# Minibinder design against a bacterial acyltransferase

A phenylalanine projects from a helix of this bacterial acyltransferase, between an arginine on one side and a stretch of mostly nonpolar surface on the other. This is the site addressed by a 75-residue helical minibinder. All structures and binding effects here are computed by a prediction model, and none is measured.

Target sequence: MEETFIRGIFNRVLHLMARNCPGASTLRPFLHKLRGVKIYGNVFIGDDVYLENAHPDCIEIHDGAQIALRTNIIAHFRGTGKVIIGKNVWIGMSCNIASIPGQILNIGEGAVVGMGSTVTRDVPPFTFVMGSPAKPKYRVTIPMTLETSFEDWKNGLIPIKEE

Starting binder: SEDREWLKEKLEMTLDAYKEVGDDDEAQRGYILLAIAIIALIHGLEAGKEAYEIVKNPNITKEEVVRRFRKYLNQ

In silico complex, binder last:
């Protein structure tokens, strides 16, 4: 859908509100959904999370995903990229996740992106990546849902052997 | 206009969310203030002020707010 002046203002005002309002699992995700972000089911979006300003419809977030505070997700250049956050993905705080023009960047179901990571390539399902650039470190056998204890999750991590 | 109908769609989404939210008082306030803002965008500041006065009534129920706010979808 082509962006008009009114729709552009609506989108940007809602984005500012979503970055600063309470309701990480309620109001904040809803504000992004109104912006055009594709949100399915129940998600958690932390404080000051930035989701693609100009082309919100290029971001897809699936049920159970959790995005921690101050993470930036960019799905362009000039609206031709896309970022898909799979079911039960856990993205740590202060991450930078970006597609490039024409790229569909997939963060697979159950993946974990460690705090402070830079992600520009697909993350396989049930894989814990970290670093800048992010690299696989563990396989995830117990996805981090809102119901999952940290201890159970941690005990389910299996180190990936480098060869 | 297409933008007016698009905004009415956003208002309806907001009222549905308000109706469905449980005991989260801050989310409820957020949805209502958002609905009032959208009403003002569709129908002008006078309508927004009218909508705000509806929710200032301490005796009004959530259901009555939804019922009254849905009238703005039909104008």
């Amino acid at each position: 859908m082509e962006e008009t002046f009114i729709r552009g203002i609506f989108n940007r005002v809602l984005h500012l509100m979503a970055r600063n309002c309470p309701g990480a699992s309620t109001l904040r995700p809803f504000l992004h959904k109104l912006r055009g972000v594709k949100i399915y089911g129940n998600v958690f979006i932390g404080d000051d999370v930035y989701l693609e300003n100009a082309h919100p419809d290029c971001i897809e977030i699936h049920d159970g995903a959790q995005i921690a505070l101050r993470t930036n997700i960019i799905a362009h250049f000039r609206g031709t990229g896309k970022v898909i956050i799979g079911k039960n993905v856990w993205i740590g705080m202060s991450c930078n996740i970006a597609s490039i023009p024409g790229q569909i960047l997939n963060i697979g179901e159950g993946a974990v992106v460690g705090m402070g990571s830079t992600v520009t390539r697909d993350v396989p399902p049930f894989t814990f990546v970290m670093g800048s650039p992010a690299k696989p470190k563990y396989r995830v056998t117990i996805p981090m849902t809102l119901e999952t204890s940290f201890e159970d999750w941690k005990n389910g991590l299996i180190p990936i052997k480098e060869e | 206009s297409e933008d007016r109908e698009w905004l009415k769609e956003k208002l309806e989404m907001t009222l549905d969310a308000y109706k469905e939210v449980g005991d989260d008082d801050e989310a409820q306030r957020g949805y209502i203030l958002l609905a009032i803002a959208i009403i003002a965008l569709i129908h002008g500041l006078e309508a927004g002020k009218e909508a705000y006065e509806i929710v200032k009534n301490p005796n009004i129920t959530k259901e009555e707010v939804v019922r009254r706010f849905r009238k703005y979808l039909n104008q």

In the starting complex, binder residues Trp6, Leu7, Lys10, Ile38 and Leu41 surround that phenylalanine, target Phe10. Binder Met13, Thr14, Ala17, Tyr31 and Leu34 gather around target Phe30, and binder Asp3 forms a salt bridge with target Arg7. Every substitution is in the binder, and each design is compared with the parent sequence, meaning the best one so far.

Design 1. Consider K10L, A27K and L34F. Binder Lys10, on the first helix, rests against target Phe10 and Leu34. On the second helix, Ala27 grazes target Thr26, and Leu34 meets target Phe30 and Leu34. Relative to the parent sequence, predicted affinity is sharply lowered. The model cannot place this binder with confidence, so there are no new contacts to interpret. Crowding by the larger side chains is possible, but no single substitution can be blamed.

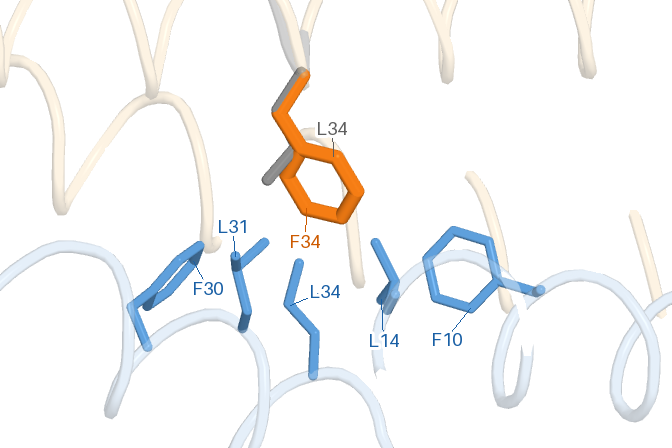
L34F, laid onto the parent's pose near target Phe10, Phe30 and Leu34, with the old side chain in gray, the new one in orange and target residues in blue. These views use one predicted model apiece and draw its polar contacts as dashes; the description keeps to bonds found in a majority of the models.

Design 2. W6Y, L7F and Y31F alter the aromatic residues of the interface. Binder Trp6 lies against target Arg7 and Phe10, Leu7 touches Phe10, and Tyr31 contacts target Leu27 and Phe30 while hydrogen bonding to the backbone of Thr26. The predicted consequence for complex formation is a gain, and this becomes the parent sequence. Tyr6 keeps the tryptophan's partners, while Phe7 spans target Ile6, Arg7 and Phe10. Phe31 gives up the hydrogen bond but keeps its packing, and binder Val21 now reaches target Thr26. Broader nonpolar coverage by Phe7 is a plausible cause, though the three substitutions are not separated.

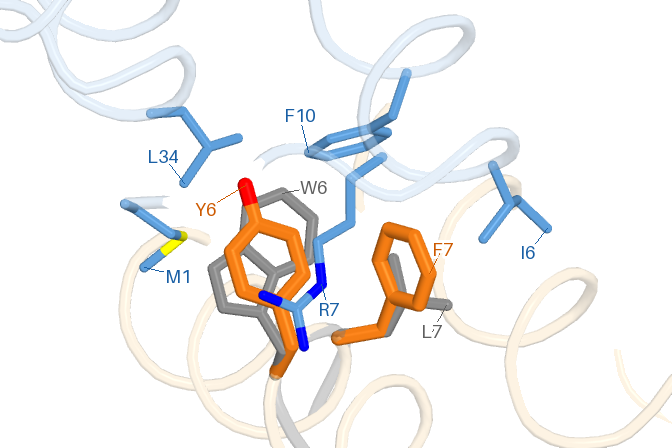
W6Y and L7F beside target Ile6, Arg7 and Phe10.

Design 3. Binder Val21 sits in a loop against target Thr26, and binder Leu34 meets target Phe30 and Leu34. If V21R and L34F were made, binding would probably be severely compromised. Arg21 still touches Thr26, but Phe34 trades the leucine's partners for target Met17, and binder Ile38 loses target Phe10. The ring may be too bulky to let the second helix settle, although the arginine could also contribute.

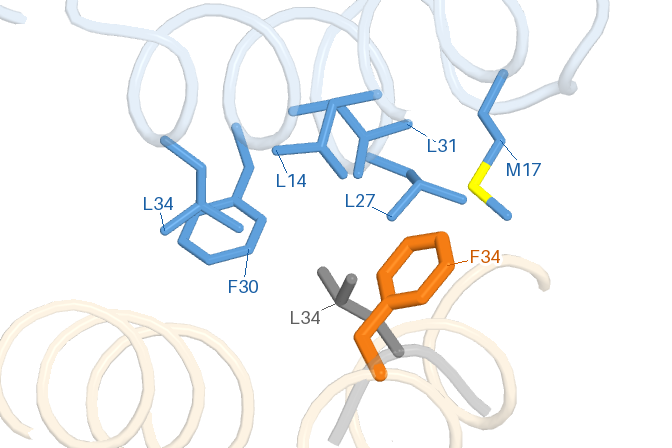
L34F among target Met17, Phe30, Leu31 and Leu34.

Design 4. Consider D3S and Y6V, early in the first helix. Binder Asp3 hydrogen bonds to target Thr4 and pairs with Arg7, while Tyr6 covers target Arg7 and Phe10. Predicted affinity falls far below that of the parent sequence, and no reliable pose emerges. Serine cannot form a salt bridge and valine has much less surface than tyrosine, so the pair probably strips support from both sides of the arginine.

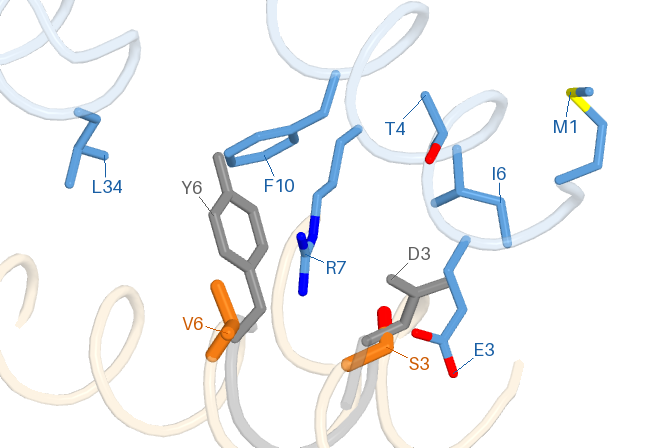
D3S and Y6V near target Thr4, Arg7 and Phe10.

Design 5. F7I, A17F and G30Y remove one ring and add two. Binder Phe7 contacts target Ile6, Arg7 and Phe10, Ala17 touches target Phe30, and Gly30 only brushes target Leu27. The computed result is a large loss in binding. Phe17 adds target Thr26, Tyr30 packs against target Pro22 and Leu27, and binder Asp25 and Ala27 find partners nearby. However, Ile7 retains only Phe10, and binder Tyr6 loses that ring. Target Leu34 also loses its packing with binder Leu34 and the hydrogen bond from binder Lys10 to its backbone. New contacts at one end of the site apparently fail to make up for loosening elsewhere.

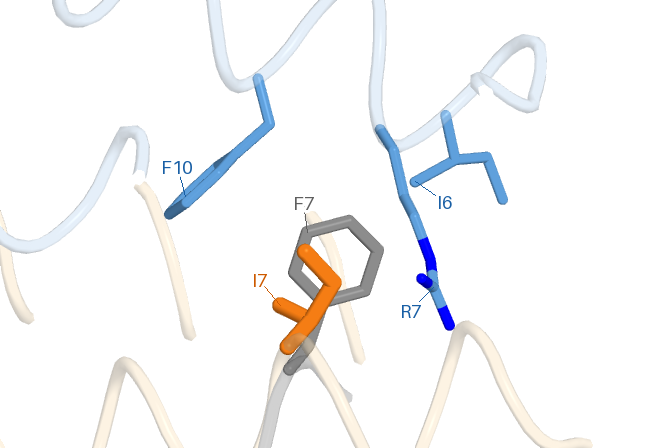
F7I with target Ile6, Arg7 and Phe10.

Design 6. Along the binder's second helix, Glu26 touches target Pro22, Phe31 lies on target Leu27 and Phe30, and Ile38 meets target Phe10. With E26D, F31I and I38V, binding would probably be weakened. Asp26 makes no lasting contact, Ile31 keeps only Leu27, and Val38 still reaches Phe10. Binder Leu34 picks up target Leu14, but both it and binder Met13 lose Phe30, and binder Val21 leaves target Thr26. These smaller side chains together seem to leave Phe30 poorly covered.

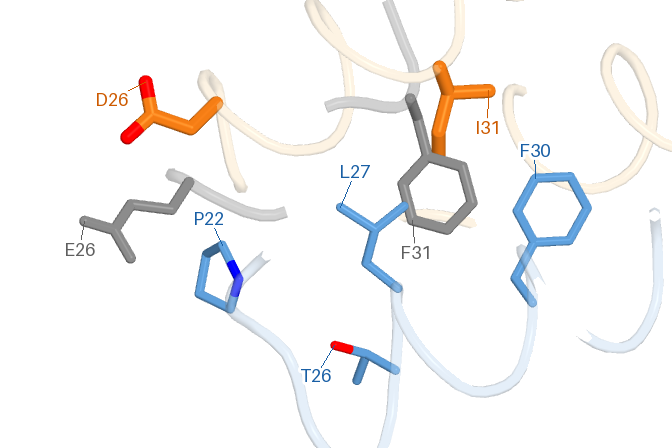
F31I and E26D near target Pro22, Leu27 and Phe30.

Design 7. Consider F7Q alone, which replaces the binder ring lying across target Ile6, Arg7 and Phe10. Predicted affinity is greatly lowered, and the model finds no dependable arrangement of the complex. The effect belongs to this one position. A flexible, polar amide is presumably a poor replacement for a flat hydrophobic face on this patch.

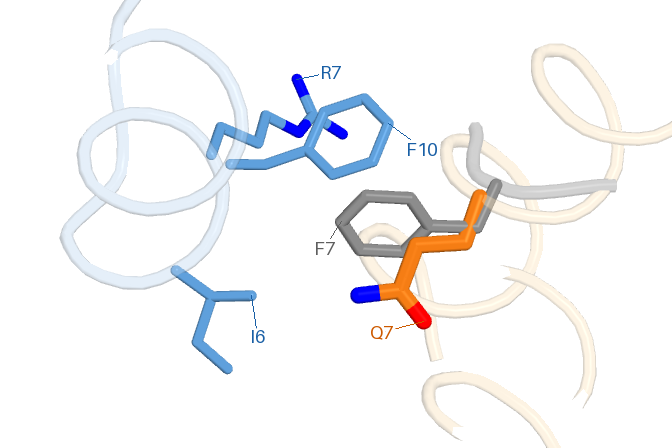
F7Q beside target Ile6, Arg7 and Phe10.

Design 8. A27V enlarges a second-helix residue that makes only glancing contact with target Thr26 and Leu27. The modelled consequence is a gain in binding, and the substitution joins the parent sequence. Val27 packs against target Pro22, and binder Leu34 gains target Leu31. The small branched side chain probably fills space beside the proline loop that alanine leaves open.

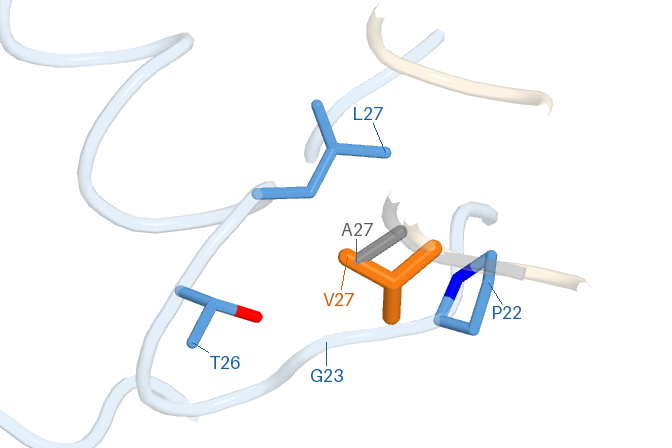
A27V near target Pro22, Gly23, Thr26 and Leu27.

Design 9. In the current parent, binder Phe7 contacts target Ile6 and Phe10, and Phe31 contacts target Leu27 and Phe30. If F7L and F31Y restored the starting residues, binding would probably be compromised. Leu7 touches Phe10 but not Ile6. Tyr31 packs as the phenylalanine does, without recovering its original hydrogen bond. Shorter reach at position 7 is the more visible explanation, but the hydroxyl may also carry a cost.

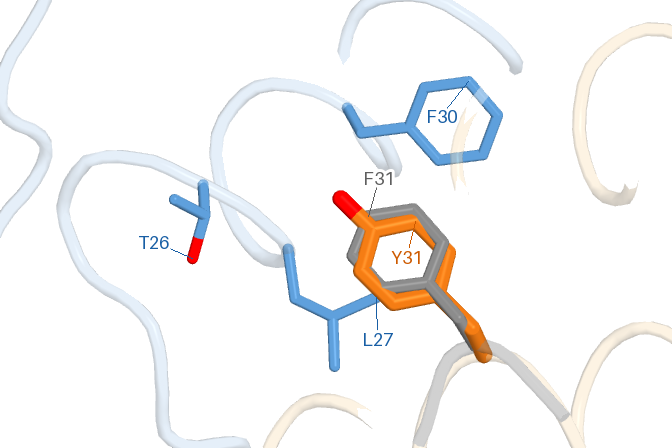
F31Y with target Thr26, Leu27 and Phe30.

Design 10. Consider F7Y and G30I, where binder Phe7 rests on target Ile6 and Phe10, and Gly30 is scarcely in contact with target Leu27. Relative to the parent sequence, predicted affinity is lowered. Tyr7 keeps only Phe10. Ile30 gains packing against target Pro22 and Leu27, but binder Leu34 loses target Phe30 and Leu31. As in design 5, a large residue at position 30 accompanies lost packing one turn along the helix, suggesting that it may act as a wedge.

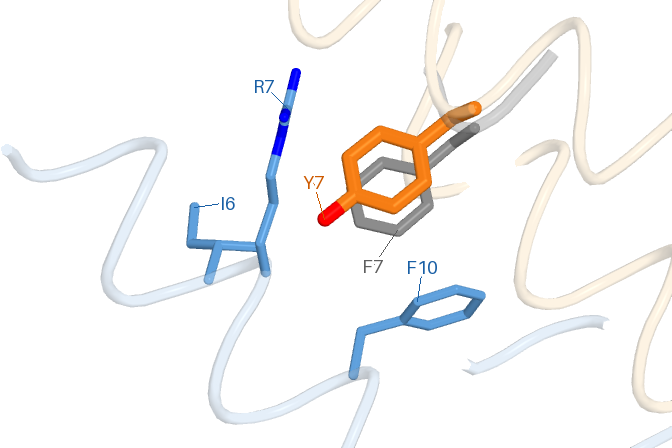
F7Y near target Ile6, Arg7 and Phe10.

Design 11. F7Y by itself adds only a hydroxyl to the binder ring that contacts target Ile6 and Phe10. The predicted effect on complex formation is a loss. Tyr7 keeps both partners, though the backbone of binder Glu2 no longer hydrogen bonds to target Arg7. The hydroxyl may be costly to bury, or may nudge the start of the helix. Since tyrosine alone suffices for a predicted loss, design 10 cannot be taken as firm evidence against Ile30.

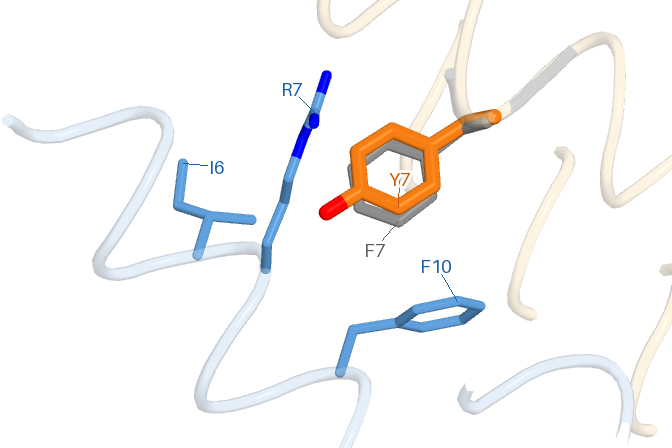
F7Y and the neighboring target residues Ile6, Arg7 and Phe10.

Design 12. Binder Glu2, at the start of the first helix, hydrogen bonds to target Arg7 through its backbone. If E2P were made, binding would probably be about the same, and the parent sequence stays. Pro2 preserves the bond, presumably through its carbonyl oxygen. Proline is often tolerated in the first turn of a helix.

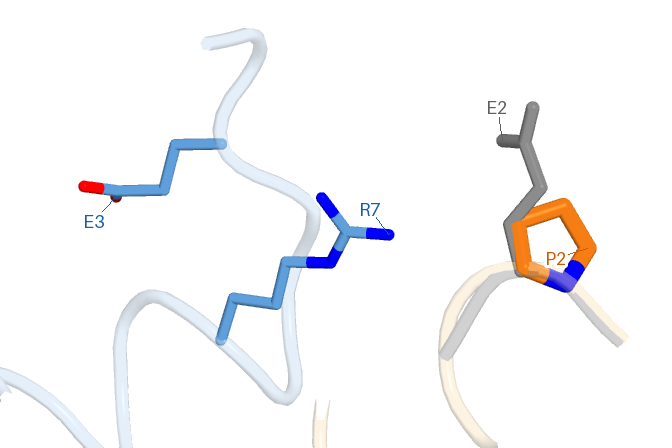
E2P near target Glu3 and Arg7.

Design 13. Consider E26L, at a binder position that packs against target Pro22. Predicted affinity is neither appreciably raised nor lowered, so Glu26 is retained. Leu26 only skims the proline. This position seems too peripheral for added hydrophobicity to pay.

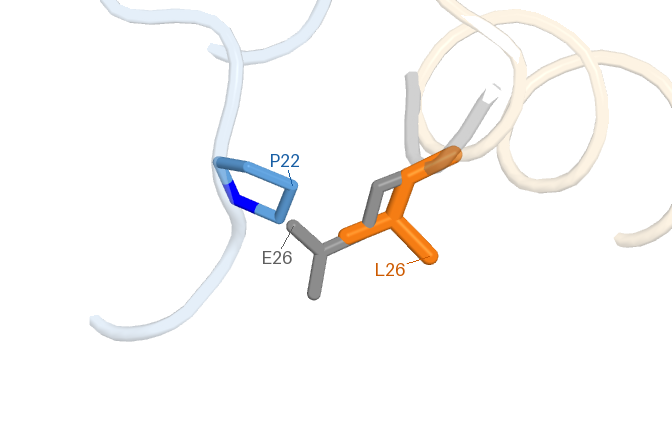
E26L beside target Pro22.

Design 14. D3H replaces the binder aspartate that forms a salt bridge with target Arg7 while lying close to the like charge of target Glu3. The computed consequence is a loss in binding. His3 packs against both residues and hydrogen bonds to Arg7 and to the backbone of Glu3. The salt bridge is gone, however, as is the backbone bond from binder Glu2 to Arg7. Pairing with the arginine appears to be worth more than relief from the nearby repulsion.

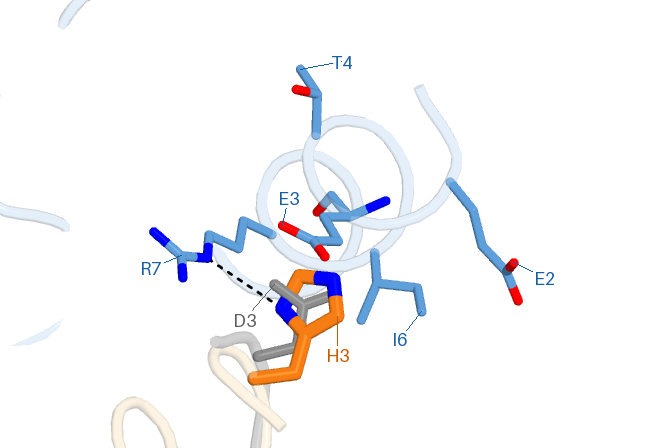
D3H among target Glu3, Thr4 and Arg7.

Design 15. If F7V shortened the binder side chain that spans target Ile6 and Phe10, binding would probably be heavily compromised. Val7 holds no persistent contact with the target. Alongside the glutamine and tyrosine results, this suggests that the position needs both reach and a fully nonpolar side chain.

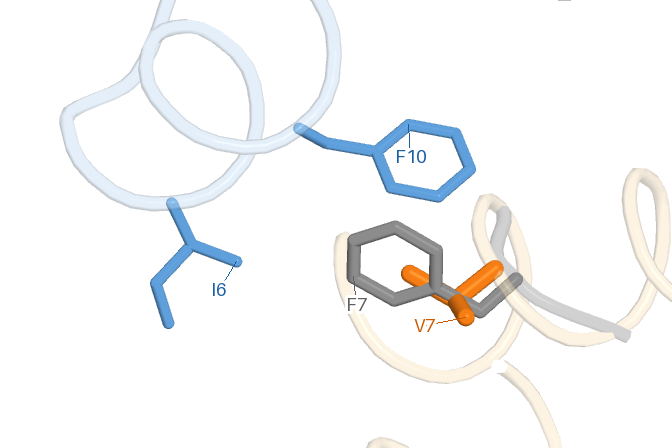
F7V with target Ile6 and Phe10.

Design 16. Consider L34V and N57D. Binder Leu34 contacts target Phe30, Leu31 and Leu34, whereas Asn57 lies in a loop with no regular target partner. Predicted affinity is raised, and both substitutions enter the parent sequence. Val34 exchanges the leucine's partners for target Met17, and Asp57 remains out of steady contact. The contacts do not explain the gain, especially as Phe34 also reaches Met17 in design 3. A smaller residue may let the helices seat better, but an indirect effect of Asp57 cannot be excluded.

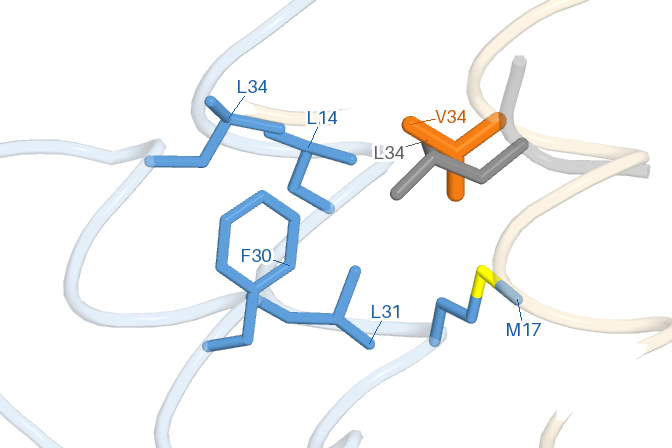
L34V among target Met17, Phe30, Leu31 and Leu34.

Design 17. E2P is applied to the new parent, in which the backbone of binder Glu2 still bonds to target Arg7. The prediction shows essentially no difference in complex formation, and Glu2 stays. Pro2 again keeps the hydrogen bond, supporting the view that the side chain matters little here.

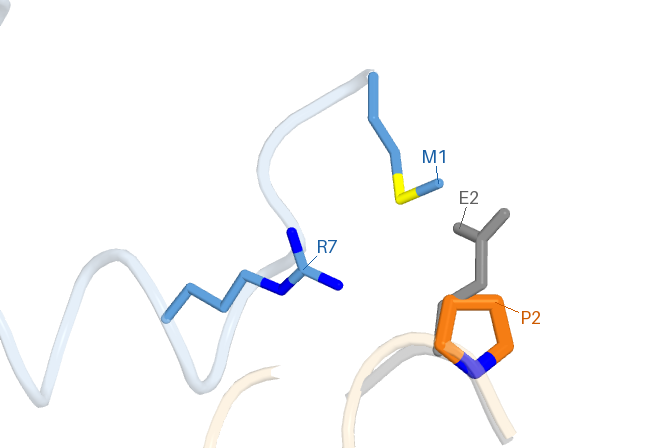
E2P near target Met1 and Arg7.

The best sequence overall is design 16, which carries W6Y, L7F, A27V, Y31F, L34V and N57D. Its interface is modelled with confidence, and its predicted binding is far better than that of the starting binder.

Final binder: SEDREYFKEKLEMTLDAYKEVGDDDEVQRGFILVAIAIIALIHGLEAGKEAYEIVKDPNITKEEVVRRFRKYLNQ

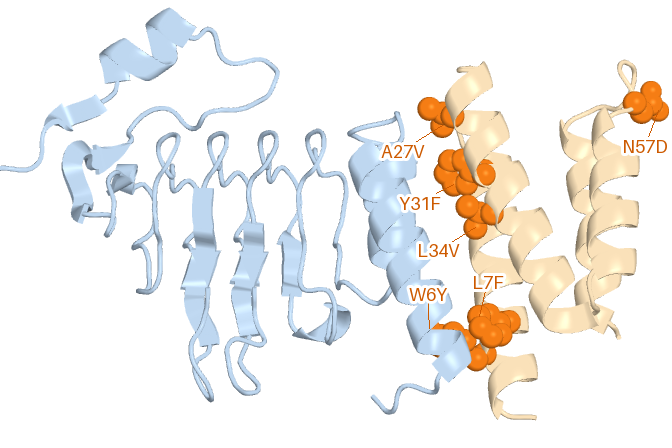
The final complex, with the target in pale blue, the binder in pale orange and side chains that differ from the start as orange spheres.

The predictions favor close nonpolar packing around target Phe10 and Phe30. The clearest requirement is phenylalanine at binder position 7, reaching both target Ile6 and Phe10, with binder Tyr6, Lys10, Ile38 and Leu41 completing the cover of Phe10. Target Phe30 is served by binder Met13, Thr14, Ala17 and a ring at position 31. At the edges, the predictions favor an acidic residue at binder position 3 for target Arg7 and a compact hydrophobic one at position 27 for target Pro22. Valine at binder position 34 appears suitable, though it is tested only with Asp57, and positions 2 and 26 tolerate the single substitutions tried.

The predictions argue against short or polar side chains at binder position 7, even tyrosine, and against giving up the salt bridge to target Arg7. Bulk at binder positions 17, 30 and 34 also calls for caution, although that evidence comes only from combined substitutions.